Interviewer: The target is a putative phage head-tail adaptor of the SPP1 family, or one domain of it: MIDKKTRVKDAQMVYNKKITIQKKTTARNEEGIYIDTWMDYVSVYAYAKKLYGKEYFAAAVVNAQDSLKVYVRYISKLDSSKVDISTTNLRMIFENQTYDIKNIDDIGFENRTIEILVESQRGDAL

The starting binder is a nanobody, numbered sequentially along its chain: QVQLVESGGGLVQAGASLRLSCAASGSIDPIFIDAMGWYRQAPGKQRELVAAINSATGETNYADSVKGRFTISRDRAKNMVYLQMNSLKPEDTAVYYCNFLTNYYDKPERSWGQGTQVTVSS

Predicted structure:
Amino acid sequence: MIDKKTRVKDAQMVYNKKITIQKKTTARNEEGIYIDTWMDYVSVYAYAKKLYGKEYFAAAVVNAQDSLKVYVRYISKLDSSKVDISTTNLRMIFENQTYDIKNIDDIGFENRTIEILVESQRGDAL
Amino acid sequence: QVQLVESGGGLVQAGASLRLSCAASGSIDPIFIDAMGWYRQAPGKQRELVAAINSATGETNYADSVKGRFTISRDRAKNMVYLQMNSLKPEDTAVYYCNFLTNYYDKPERSWGQGTQVTVSS
């Protein structure tokens, strides 16, 4: 049986991958044209895991090649109930790859852990 | 390595409802739980999947024999999984086991409960 102190240490040890969340900003330029620009919004350490499909539950292991589950410690900048963010105006940069954010959620609404579900934009680079 | 405890089984008549619950002992961090599910085993038969839920996405998978009658759900904060069983049939009689699929450091592992008996009389 693992006590609470041991579990906290285990969780901290897995937050070892640096990610950058970028936010899209749309502004009119001097010519009245709307331009989208991606700006760094927050950089944090995260726990990144493979996202498995339905067959994983039936005891088969299948690679989720371009999909990840990404966990970060709670910060209010990534809480859509506190700030104006959505999966459409955010993206993730990780290991020089751009990921689309499919979902971003405060697990259990406990303000402890944010879960980010992502897919790589590059599905067939080879 | 995670200990699981099922509850909510019992003896009911056909057409009744039951709700099964499963709790993990010892406060596991939800980031280490990939999936939760329910399996069942009737006497003389192999253990079969009843329902599973992806912990992160909430996506579900049901055996054909229970679709429309059974609903799986989870409480991520409490590390609990539930099975609502409606319109029970005698064929649903089995020992029901909950299962957590945990993943520490990219090492997936299944943990099983001891089971709870569900008996549906005709």

Where do they meet?

Designer: The target offers a strand surface carrying Tyr47, Lys49, Lys69 and Tyr71, beside a loop and helix running from Leu51 to Phe57. Every structure and outcome here is a computed prediction, not a laboratory measurement.

Interviewer: Can you tell me whether I31A, in CDR1, improves affinity?

Designer: No, predicted affinity drops sharply. The binder's Ile31 rests against the target's Tyr15, Tyr47 and Tyr71, and its backbone hydrogen-bonds to Lys49. With alanine, no reliable pose emerges, so this arrangement probably needs the larger hydrophobic side chain.

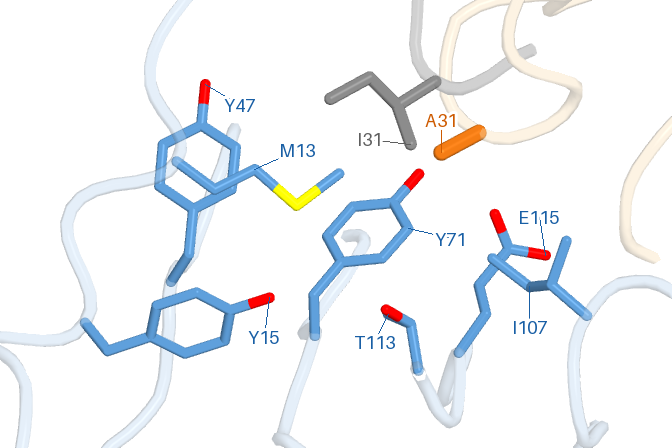
Close-up of I31A near target Tyr15, Tyr47 and Tyr71, with the old side chain gray, the new one orange and target residues blue. Here and below, any dashes link polar atoms that lie close in one sampled model; some don't hold up in repeat predictions, and the text doesn't count them.

Interviewer: Does Y105D, in CDR3, enhance binding?

Designer: No, it reduces predicted binding. The tyrosine lies against the target's Val14, a greasy contact that aspartate is ill suited to replace, and the variant has no dependable placement.

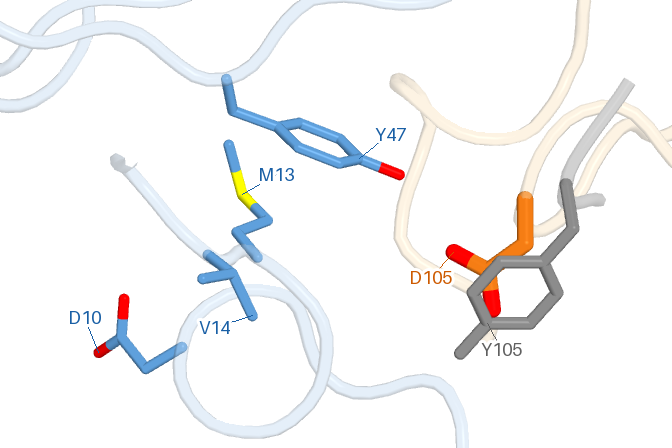
Y105D beside target Met13, Val14 and Tyr47.

Interviewer: Suppose T57G were introduced into CDR2. What would happen?

Designer: Binding would likely improve, making this the reference, the design to beat. Threonine only grazes the target's Leu51 and Leu117, and glycine grazes Glu115. The binder's Ala56 now meets Glu115 and its Asp106 meets Tyr52, although a hydrogen bond to Phe57 and a salt bridge to Lys54 disappear. Glycine may let the loop settle differently.

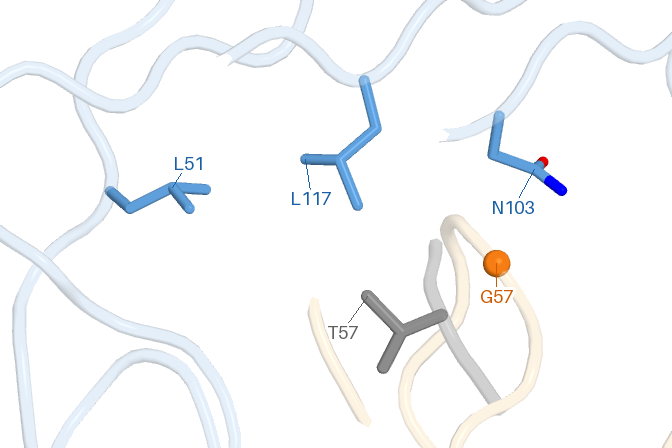
T57G beside target Leu51, Asn103 and Leu117.

Interviewer: Do I31A, N54M and N103A together improve affinity?

Designer: Yes, predicted affinity improves, and this becomes the reference. The pose shifts, and the binder's Ala31 touches the target's Tyr71 while forming backbone hydrogen bonds to Lys69 and Tyr71. Both replaced asparagines made only glancing contact, whereas Met54 in CDR2 lies across the target's Leu51, Gly53 and Phe57, and Ala103 in CDR3 meets Tyr52. No substitution can take sole credit, but the effect of I31A evidently depends on its surroundings.

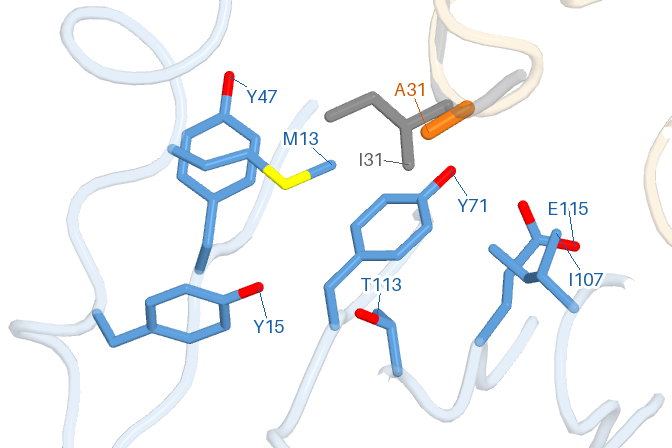
I31A beside target Tyr47 and Tyr71.

Interviewer: Does the M54F, G57N, Y104E variant enhance binding?

Designer: No, it greatly reduces predicted binding. Phenylalanine keeps the target's Gly53 and Phe57 but trades Leu51 for Lys54. The new asparagine reaches Leu117, and glutamate in CDR3 meets Gln12 as tyrosine did. A rigid ring may fit less well than flexible methionine, but these contacts hardly explain so large a loss.

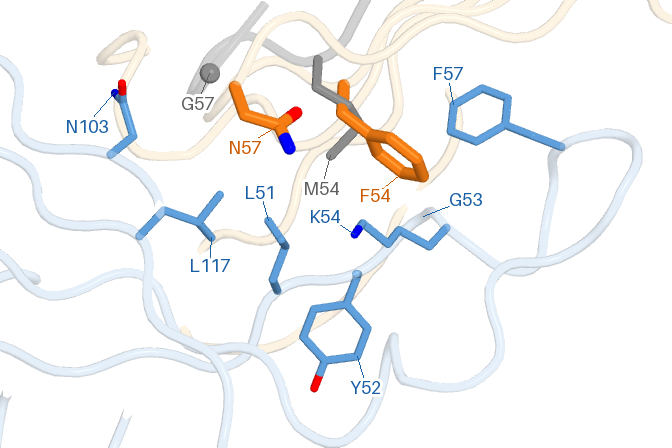
M54F and G57N around target Leu51, Gly53, Lys54, Phe57 and Leu117.

Interviewer: Suppose S27D, D34W and D106V were introduced?

Designer: Binding would probably weaken severely, with no trustworthy pose. The binder's Ser27 has no steady contact, but its Asp34 in CDR1 forms salt bridges with the target's Lys49 and Lys69, and its Asp106 in CDR3 hydrogen-bonds to the backbone of Lys50. Both aspartates also engage Tyr52. Hydrophobic replacements cannot supply those charged interactions, the likeliest explanation.

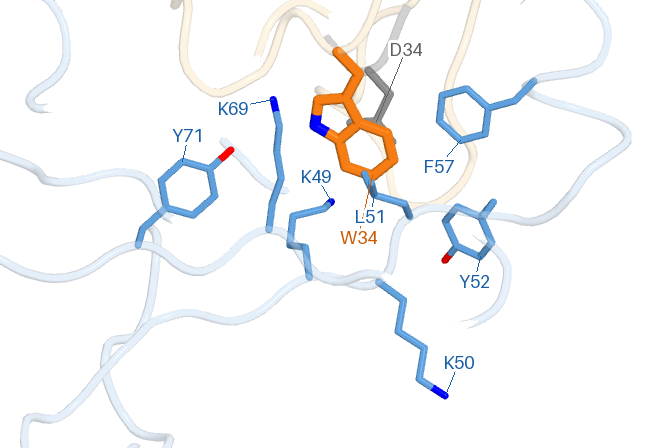
D34W among target Lys49, Tyr52 and Lys69.

Interviewer: Can you tell me whether D29N, A35V and Y105D improve affinity?

Designer: Yes, predicted affinity improves, and all three enter the reference. In CDR1, alanine touched only the target's Tyr56, while valine reaches Gly53, Tyr56 and Phe57, plausibly filling that hydrophobic patch better. The binder's residue 29 gives up the target's Lys9 and merely brushes Met13, and residue 105 leaves Gln12 without finding a steady partner. Valine is the tempting explanation, but nothing isolates it.

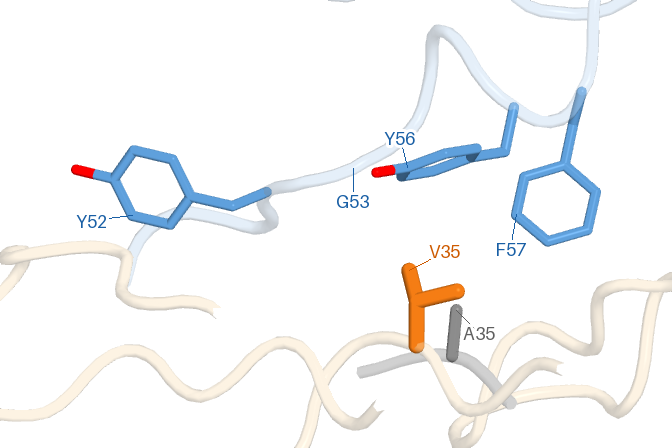
A35V beside target Gly53, Tyr56 and Phe57.

Interviewer: Does P30R, in CDR1, enhance binding?

Designer: No, predicted binding falls steeply. Proline has no lasting contact, and arginine gains one with the target's Ile107. However, the binder's Asp34 loses its packing against Tyr52, and its Asn61 loses a hydrogen bond to the Tyr56 backbone. Proline may help by holding the loop's shape.

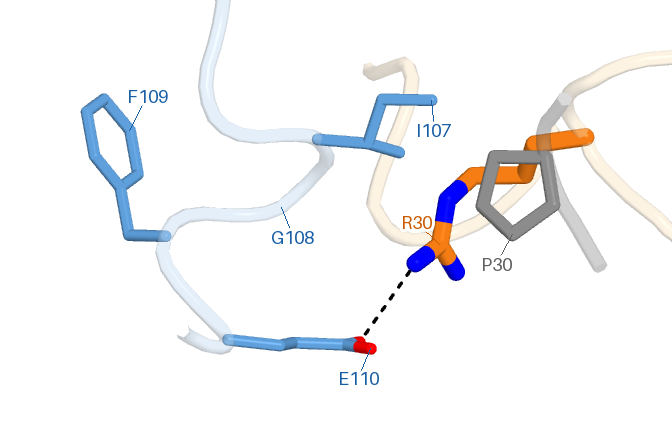
P30R beside target Ile107 and Phe109.

Interviewer: What would happen with P30L, L101I and P108A?

Designer: Binding would probably be much weaker. The pose changes, and leucine at binder position 30 finds no stable contact. In CDR3, residue 101 moves from the target's Tyr52 to Tyr56, while residue 108 stays on Tyr52. Removing two prolines may loosen the loops, though the individual effects are unresolved.

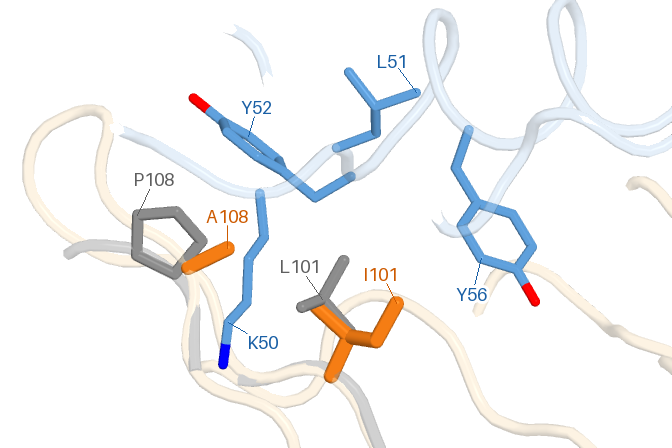
L101I and P108A near target Tyr52 and Tyr56, with the old binder laid onto the new pose.

Interviewer: Do A31F, L101N and A103S improve affinity?

Designer: No, predicted affinity drops sharply, and no convincing pose remains. Phenylalanine could crowd the place where the binder's Ala31 bonds to the target's Lys69 and Tyr71. The other substitutions turn two nonpolar neighbours of its Tyr52 polar. Either could hurt.

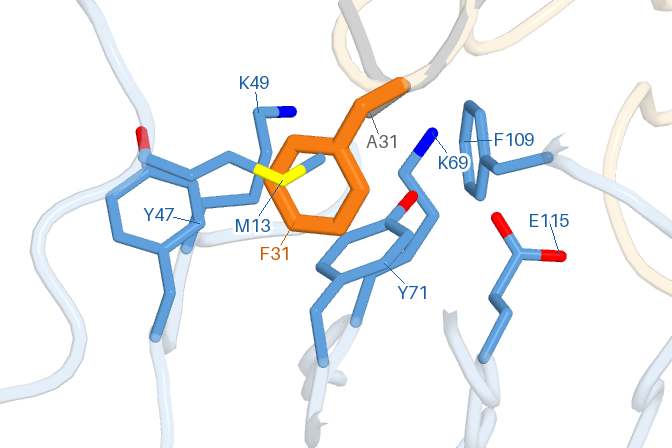
A31F near target Lys69 and Tyr71, with the variant laid onto the earlier design's pose.

Interviewer: Does D105S in the binder enhance binding?

Designer: No, it greatly reduces predicted binding, leaving the placement uncertain. This aspartate has no steady target contact, so the contacts offer no explanation. An indirect effect on CDR3 is possible.

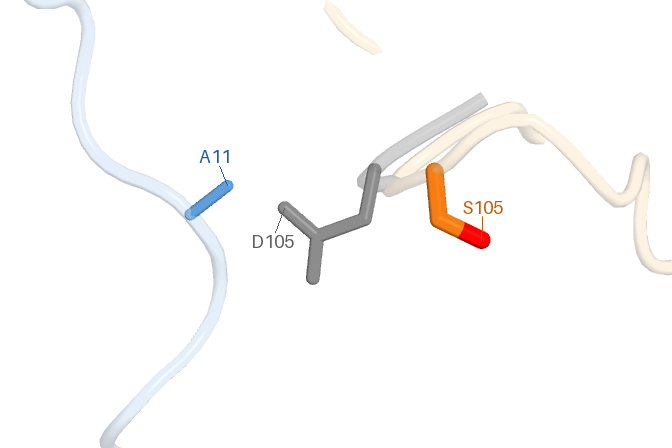
D105S near target Ala11, with the variant laid onto the earlier design's pose.

Interviewer: Suppose R110A were introduced into CDR3?

Designer: Probably little change in binding, and the reference stays. Arginine leans on the target's Tyr56 and hydrogen-bonds to it, while alanine makes no steady contact. The binder's framework Tyr39 also loses its bond to Tyr56, so these interactions appear dispensable.

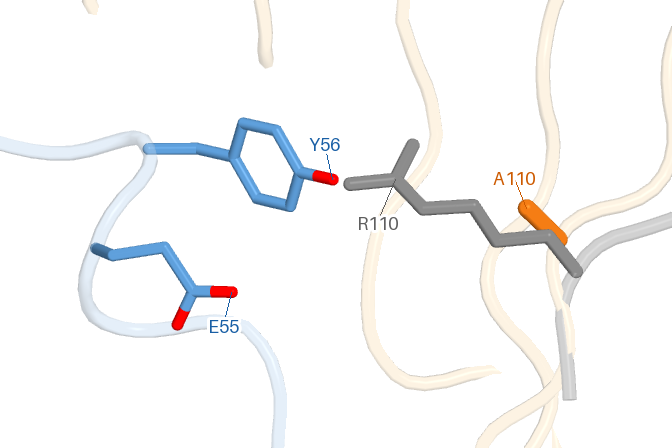
R110A beside target Glu55 and Tyr56.

Interviewer: Can you tell me whether D34E, A103T and D106W improve affinity?

Designer: No, predicted affinity drops a long way. Glutamate keeps both lysine salt bridges but loses the target's Leu51 and the bond to the Tyr52 backbone. Threonine stays on Tyr52 and adds a hydrogen bond to Lys49. Tryptophan meets Tyr47, abandoning the aspartate's bonds to Lys50 and Tyr52. Keeping the salt bridges seems insufficient when the surrounding hydrogen bonds go.

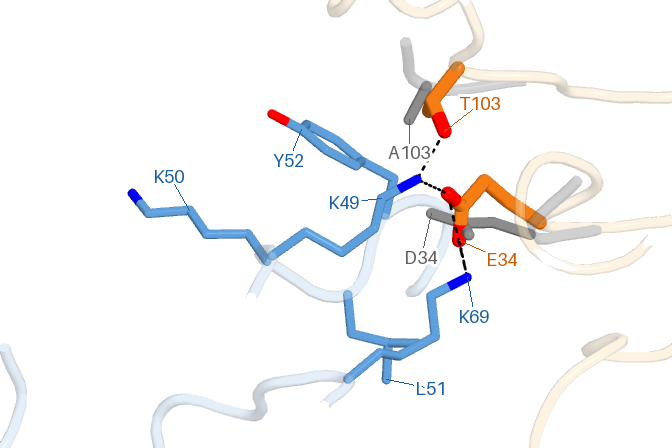
D34E and A103T among target Lys49, Tyr52 and Lys69.

Interviewer: Does the V35T, A52L, L101Y variant enhance binding?

Designer: No, predicted binding is essentially unaltered, so these are not carried forward. Threonine keeps the target's Gly53 and Phe57 but loses Tyr56, which the new CDR2 leucine picks up alongside Phe57. Tyrosine retains Tyr52 and adds Gly53. The patch stays covered, so gains and losses may cancel.

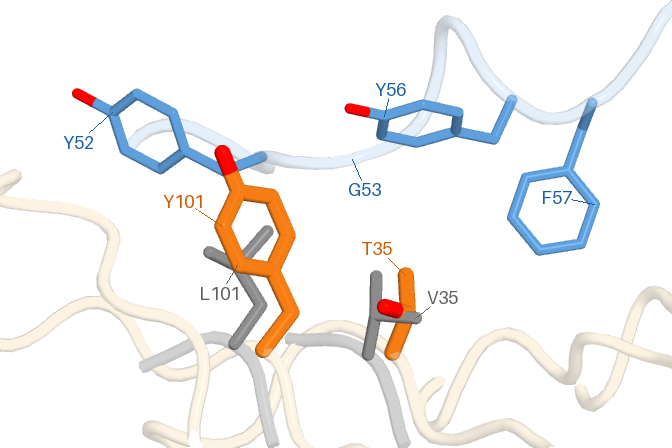
V35T and L101Y around target Tyr52, Gly53, Tyr56 and Phe57.

Interviewer: What would happen with A31P, P108R and R110K?

Designer: Binding would probably weaken greatly, with no credible pose. Proline lacks a backbone NH, which could disrupt the bonds from binder position 31 to the target's Lys69 and Tyr71. Arginine replaces a compact ring against Tyr52. Lysine replaces the arginine at Tyr56, but seems a less likely cause, since alanine is tolerated there.

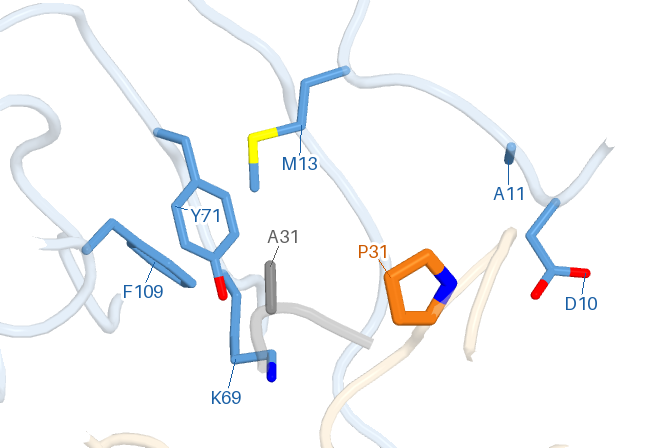
A31P near target Lys69 and Tyr71, with the variant laid onto the earlier design's pose.

Interviewer: Which design comes out best overall?

Designer: The one from the seventh trial, carrying D29N, I31A, A35V, N54M, T57G, N103A and Y105D. It is predicted to bind far better than the start, with moderate confidence in the interface.

Its sequence is: QVQLVESGGGLVQAGASLRLSCAASGSINPAFIDVMGWYRQAPGKQRELVAAIMSAGGETNYADSVKGRFTISRDRAKNMVYLQMNSLKPEDTAVYYCNFLTAYDDKPERSWGQGTQVTVSS

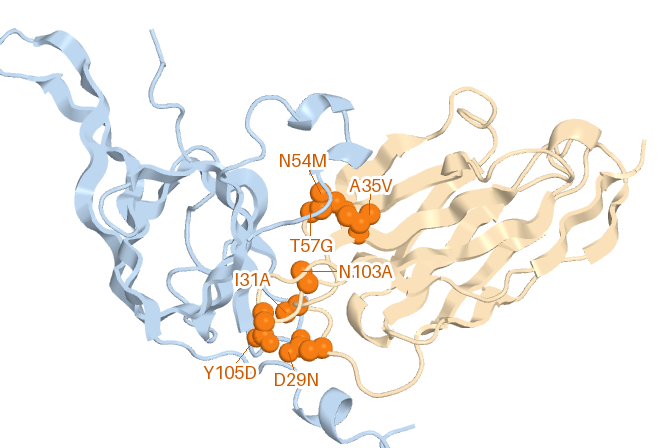
The whole final complex, with the target pale blue, the binder pale orange and side chains differing from the start as orange spheres.

Interviewer: What does this target want from a binder?

Designer: The predictions favor aspartate at binder position 34, facing the target's Lys49 and Lys69, and at 106, bonding to the backbone around Lys50 and Tyr52. In the final pose, they favor a small residue at 31, with its backbone free to bond to Lys69 and Tyr71.

They also favor covering the target's Leu51 to Phe57 stretch with mostly nonpolar side chains: the binder's Val35 and Met54 toward Phe57, and its Leu101, Ala103 and Pro108 around Tyr52. Positions 35, 52 and 101 allow some joint variation, and Arg110 can give way to alanine.

Avoid replacing the binder's Pro30, Gly57 or Asp105 just because they make little contact. Variants with bulk or proline at 31, or hydrophobic residues in place of its Asp34 or Asp106, also fare poorly, although those substitutions always come with others.